The target is a DNA-binding helix-turn-helix protein from Providencia.

Target sequence: MNNNHTISEIIGHKIKFIRERKKLPLQEVADAVGIDEMQQIRYEKGQSRIPIDKLKQYADYFGINMVTFFIFTEVEKKKIREHVKKTEKFIS

Starting minibinder sequence: MSKAERRREIRIRANYVKELAKGLRKRRAQGLGEDENTKLLREVILEIVEEDLASPDIAPDTRAYLERVRREFGYPQ

In silico complex, binder last:
């Protein structure tokens, strides 16, 4: 269970949830943390490990404490589990 | 990346570990030690600590700090 790939997917989905809730375009969030739009997409899908330095940049941009990325509501947990299942089923 | 840059980055990450550890201690003090989110936070902290403790470039004071964090939150051997 303690898999870096799985943690990356969970954090990436949290970033996507926050961006969508704030109604921010992908390009705006990517610009704020100094990456291109494709890398932002890869992070949100959990396809690349997000370094903790970058996670801090997201936290500062969103105006939240970095700990927030590891605190999930039950709704968020359900959505993340569903996306992880879909990704694993498609790949396998 | 130079040796000096790697040492600086490890020190910066140790400051982030400090922030996360403060959050973990707060959640434990609130009676949330068995909560799924608290366990995830602990796992993330230890992952960063173990990765950086393995680096040959880590400074002695940073090593000492991360070893204390590992002792505080680590799994029993």
């Amino acid at each position: 269970m303690n898999n870096n790939h799985t943690i990356s997917e969970i954090i990436g989905h949290k970033i996507k949830f926050i961006r969508e809730r704030k109604k921010l375009p992908l390009q705006e969030v990517a610009d704020a943390v100094g990456i291109d739009e494709m890398q932002q997409i890869r992070y949100e899908k959990g396809q690349s490990r997000i370094p903790i330095d970058k996670l801090k940049q997201y936290a500062d941009y969103f105006g939240i404490n970095m700990v927030t990325f590891f605190i999930f509501t039950e709704v968020e947990k359900k959505k993340i589990r569903e996306h992880v299942k879909k990704t694993e089923k498609f790949i396998s | 990346m130079s040796k000096a840059e790697r040492r600086r980055e490890i020190r910066i990450r140790a400051n982030y570990v400090k922030e996360l550890a403060k959050g973990l201690r707060k959640r434990r003090a609130q009676g949330l030690g068995e909560d799924e989110n608290t366990k995830l936070l602990r796992e993330v902290i230890l992952e960063i600590v173990e990765e950086d403790l393995a680096s040959p470039d880590i400074a002695p004071d940073t090593r000492a700090y991360l070893e204390r964090v590992r002792r505080e939150f680590g799994y029993p051997q």

All structures and effects on binding described here are computed estimates, and none has been tested by experiment.

The first variant makes two changes to the binder, L20M and E51N. L20, in helix 1, rests against the target's M66, V67 and F70, while E51, in helix 2, forms a salt bridge with the target's R49. The pair is predicted to weaken binding greatly, and the model cannot place the binder reliably. Methionine may fit the hydrophobic patch less snugly, and asparagine gives up the charge pairing, but either could be responsible. The starting design remains the current lead.

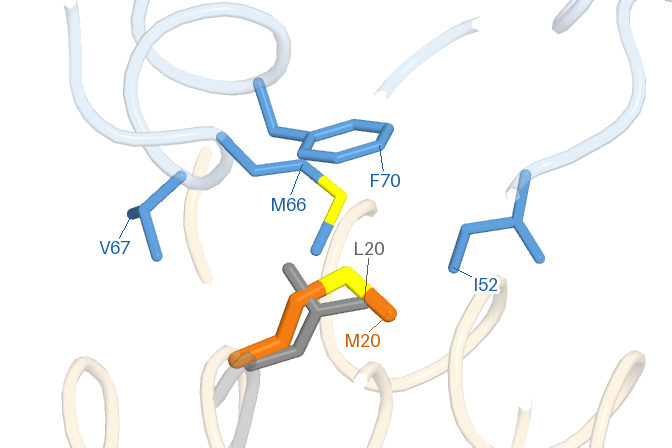
L20M overlaid on the starting pose near target M66, V67 and F70, with the old side chain gray, the new one orange and target residues blue. Each close-up shows one of several predicted models, with close polar atoms joined by dashes; the text goes by what most predictions agree on, which may be fewer bonds.

I48R replaces a helix 2 isoleucine that lies against the target's I52. The result is a large predicted gain, and this variant becomes the current lead. R48 lies along the target's R49 and hydrogen-bonds to the backbone of target I50. That bond, which isoleucine's side chain cannot make, probably helps outweigh the repulsion between the neighboring arginines.

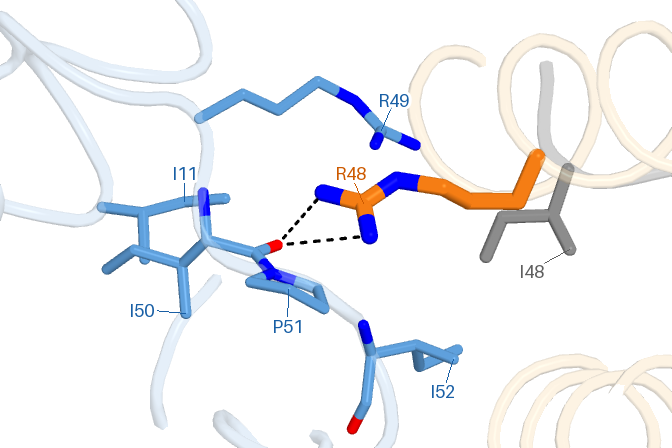
I48R with target R49, I50 and I52.

E36P and N37S alter adjacent positions in helix 2. E36 pairs with the target's K77 and hydrogen-bonds to its M1 backbone; N37 touches target I71 and bonds to the F72 backbone. The calculation strongly disfavors the combination and finds no dependable binding mode. Proline removes a charge and constrains the backbone, while serine shortens the reach of position 37, so the cause is ambiguous.

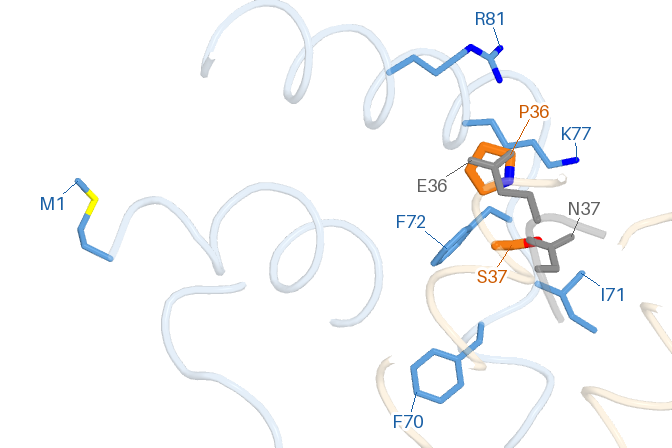
E36P and N37S with target M1, I71, F72 and K77.

Y16Q and E19I come next, both in helix 1. Y16 spreads across the target's I52, D53, K56 and M66, and E19 contacts the same M66 while forming a salt bridge with K56. Together the changes are expected to reduce affinity sharply, leaving the binder's position uncertain. Losing an aromatic surface and a complementary charge at once plausibly undermines this patch.

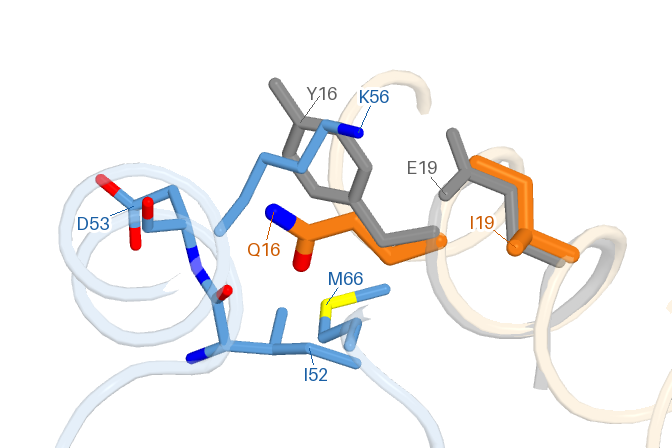
Y16Q and E19I overlaid on the earlier pose near target I52, D53, K56 and M66.

E36P is then tried alone, replacing the glutamate that reaches the target's M1 and K77. It too is computed to be highly unfavorable, with no settled complex. Proline is thus enough for a loss without N37S, perhaps because it distorts the start of helix 2 as well as removing the polar contacts.

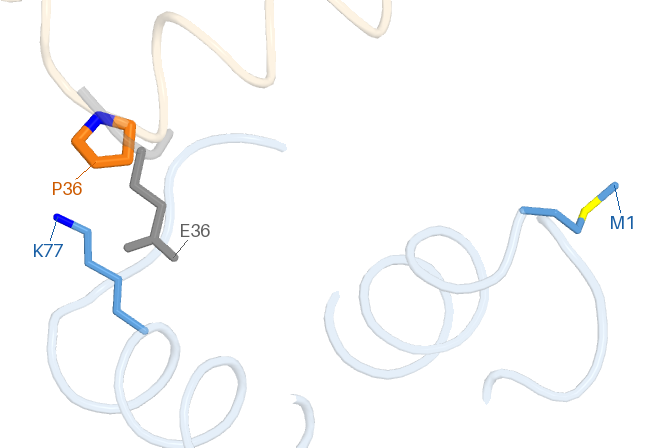
E36P with target M1 and K77.

Y16K puts a lysine in place of the ring that covers the target's I52, D53, K56 and M66. A large predicted loss follows, and no reliable arrangement emerges. Although lysine could in principle pair with D53, it would also approach the positive K56, and its narrow chain probably cannot replace the ring's packing.

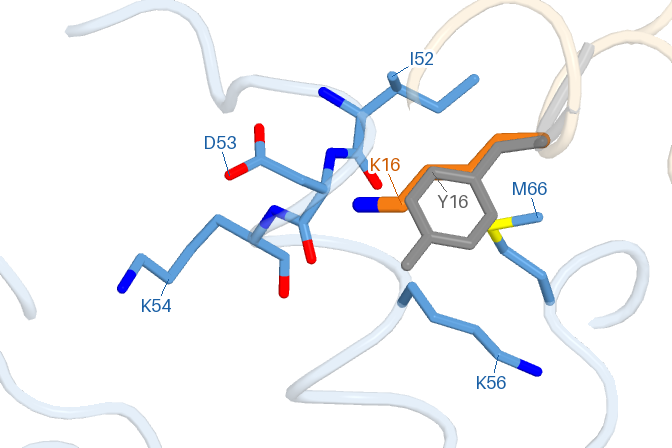
Y16K overlaid on the earlier pose near target I52, D53, K56 and M66.

R13E reverses the charge of a helix 1 residue that leans on the target's I52. This is predicted to weaken binding severely, and the docking becomes uncertain. The target's D53 is close by, so a glutamate may be repelled where arginine is welcome.

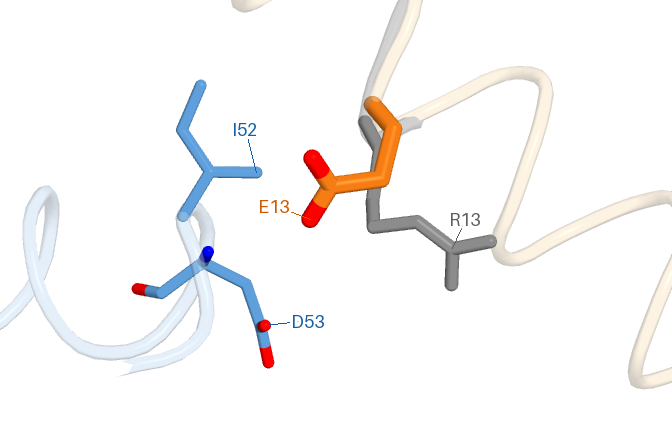
R13E overlaid on the earlier pose near target I52 and D53.

E19K and E36R reverse the charges of the binder glutamates that pair with the target's K56 and K77, respectively. The variant is heavily disfavored by the calculation and lacks a trustworthy pose. Each new side chain would face a like charge, a likely explanation, although their separate costs are unknown.

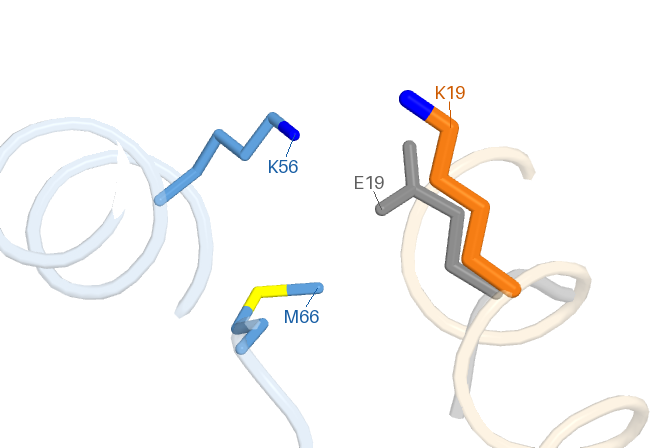
E19K overlaid on the earlier pose near target K56 and M66.

N37S is now combined with R48V. In the current lead, N37 meets the target's I71 and F72 backbone, and R48 meets its R49 and I50 backbone. Predicted affinity is essentially unchanged, and the lead is retained. S37 keeps the I71 contact and bonds to the backbones of both F70 and F72, while V48 rests on target I52. Elsewhere, binder R13 gains a salt bridge to target D53, and binder D35 takes over from E36 as the partner of K77. These additions may offset the loss of the R48 hydrogen bond.

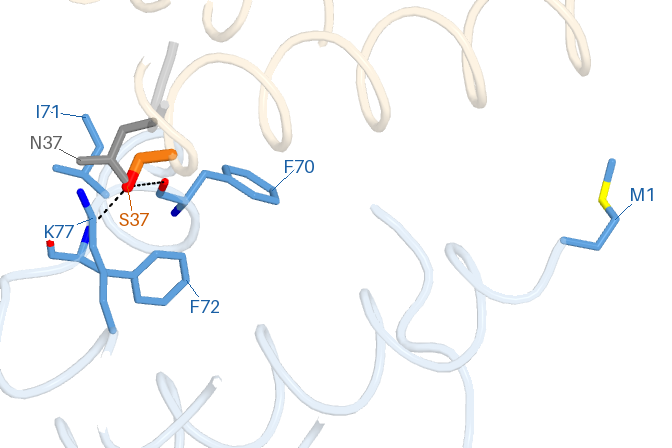
N37S with target F70, I71 and F72.

L41F enlarges a helix 2 leucine that sits against the target's F70. The change is expected to reduce affinity markedly, and the model no longer settles on a complex. Both side chains are hydrophobic, so the likelier problem is shape: a rigid ring may not fit the space that leucine occupies.

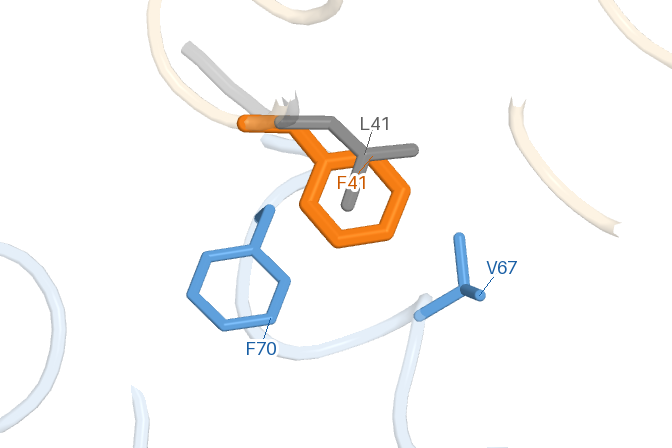
L41F overlaid on the earlier pose near target V67 and F70.

R13Y offers an aromatic ring in place of the arginine beside the target's I52. It is computed to be strongly unfavorable, with no well-defined placement. Since both tyrosine and glutamate fare poorly, this position may need arginine's flexible reach, its positive charge near target D53, or both.

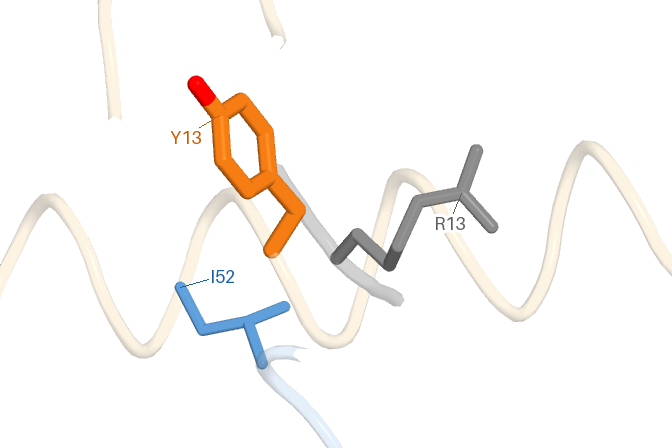
R13Y overlaid on the earlier pose near target I52.

L40F and L41Q change neighboring leucines in helix 2. L40 nestles among the target's I10, F70 and F72, and L41 also touches F70. The outcome is a large predicted loss, without a credible binding mode. Extra bulk at 40 could crowd the site, and a polar amide at 41 could be costly to bury; the variant does not distinguish these effects.

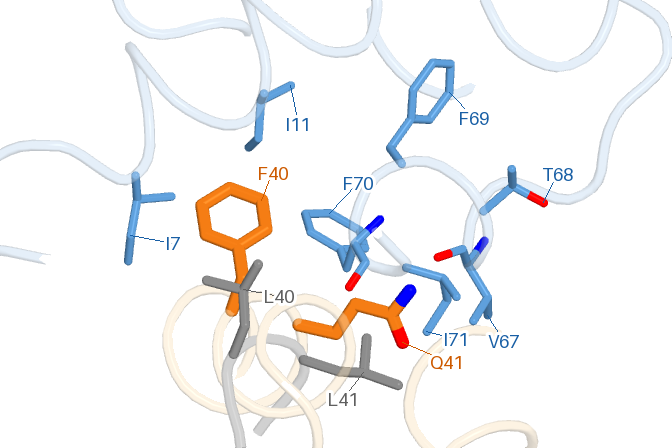
L40F and L41Q overlaid on the earlier pose near target I7, V67 and F70.

R7E reverses a charge in binder helix 1, at a position with no persistent target contact. The calculation is indifferent, and the change is not kept. E7 also stays clear of the target, which presumably explains the tolerance.

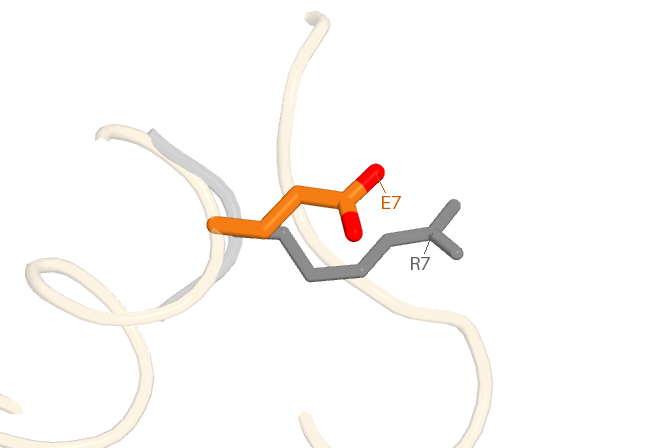
R7E, with no target residue near enough to be drawn.

K18R exchanges one positive side chain for another at a helix 1 position that likewise has no lasting contact with the target. It is predicted to leave binding about the same, so the current lead stands. R18 gains no partner, and the shifts elsewhere appear inconsequential: binder E43 settles against target I7, and binder E36 packs less closely with target K77.

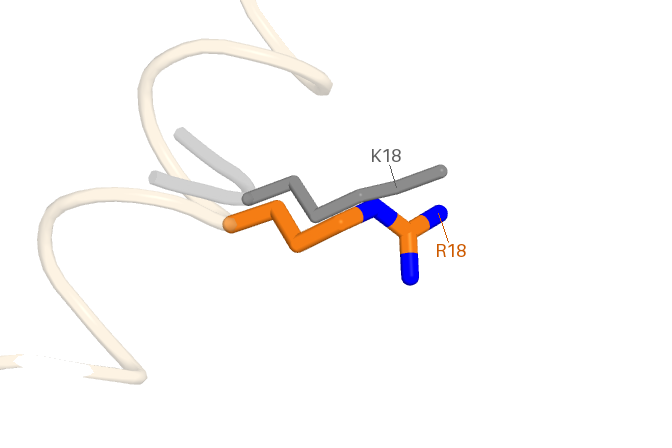
K18R, with no target residue within drawing range.

E43P replaces a helix 2 glutamate that only grazes the target's I7. This is predicted to weaken binding substantially, and the binder's placement becomes unreliable. So slight a contact hardly explains the result. More likely, proline interrupts the hydrogen bonding of the helix that presents binder L40, L41 and V44.

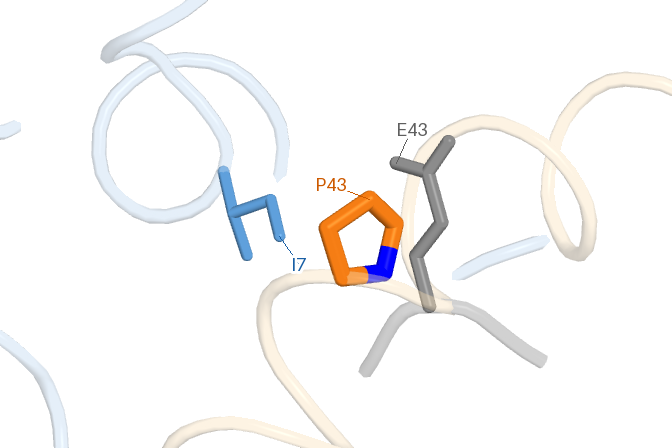
E43P overlaid on the earlier pose near target I7.

Y16M and E36L substitute hydrophobic chains for the tyrosine on the target's I52, D53, K56 and M66 and the glutamate at its M1 and K77. The calculation disfavors them by a wide margin and yields no convincing complex. Methionine lacks the flat ring and leucine lacks the charge. Either may matter, though the result agrees with the earlier losses at position 16.

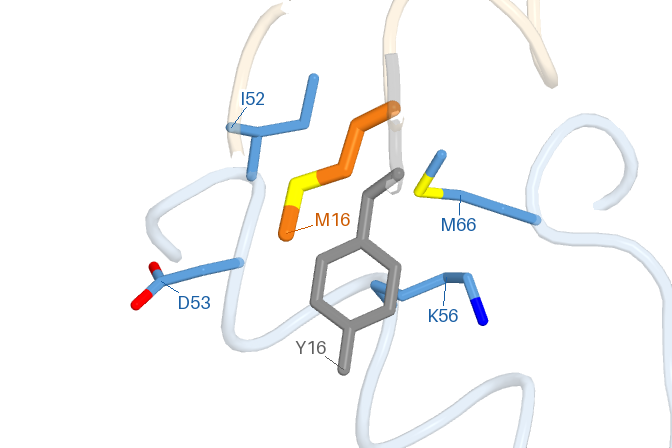
Y16M with target I52, D53, K56 and M66.

Another variant joins N37S with V44F. N37 contacts the target's I71 and F72 backbone, while V44, in helix 2, touches its I7 and F70. The pair is expected to enhance affinity greatly, and both changes pass into the current lead. F44 reaches the target's I11, I52, L55 and F70, and S37 bonds to the F70 and F72 backbones. Binder L20 also gains contact with I52, while E36 loses its hold on K77. The ring probably fills a hydrophobic pocket that valine leaves partly empty, but serine's hydrogen bonds may share the credit.

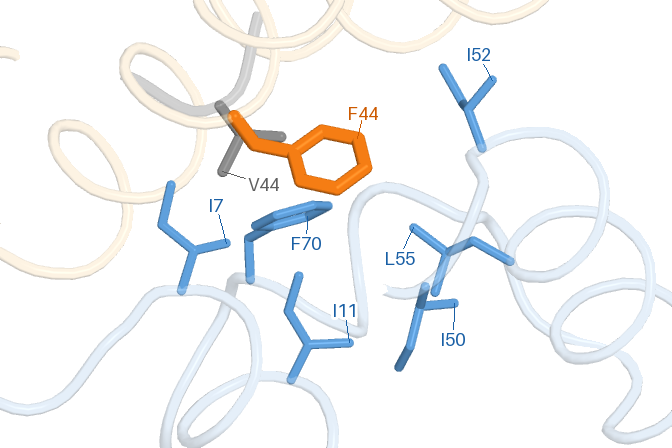
V44F with target I11, I52, L55 and F70.

G23S and F44L are applied to this lead. G23, in helix 1, just brushes the target's V67, and F44 sits among its I11, I52, L55 and F70. A large predicted loss results, with no stable placement, and neither change is kept. Leucine may fill the pocket less well than the ring. However, the smaller valine supported a modeled complex earlier, so crowding by serine near V67 is also a plausible cause.

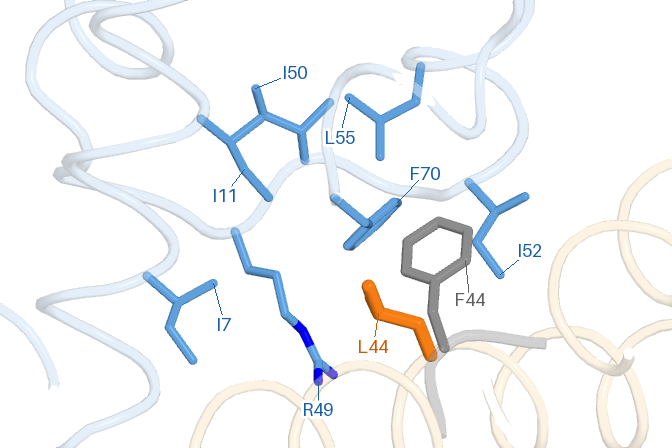
F44L with target I11, I52, L55 and F70.

The best design overall carries N37S, V44F and I48R. It has a confidently modeled interface and is predicted to bind far more strongly than the starting design.

Final sequence: MSKAERRREIRIRANYVKELAKGLRKRRAQGLGEDESTKLLREFILERVEEDLASPDIAPDTRAYLERVRREFGYPQ

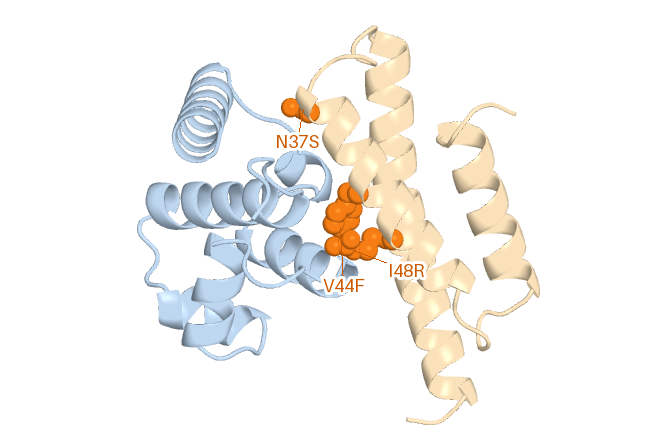
The final complex, with the target pale blue, the binder pale orange and the side chains that differ from the start as orange spheres.

Against this target, the predictions favor a closely fitted hydrophobic center. Binder L20, L40, L41 and F44 cover the surface formed by target I7, I10, I11, I52, L55, M66, V67, F70 and F72. The best design has an aromatic ring at 44, whereas leucine is preferred to phenylalanine at 41. Position 16 favors tyrosine across target I52, D53, K56 and M66.

Around that center, the favored design uses binder S37 and R48 to hydrogen-bond to the target's backbone, and keeps R13 beside target I52. Acidic binder residues meet the target's positive charges: E19 with K56, D35 with K77 and E51 with R49. The calculations argue against proline at 36 or 43, replacing R13 or Y16, and reversing the charges at 19 and 36 together, while binder positions 7 and 18, away from the interface, tolerate the changes tried.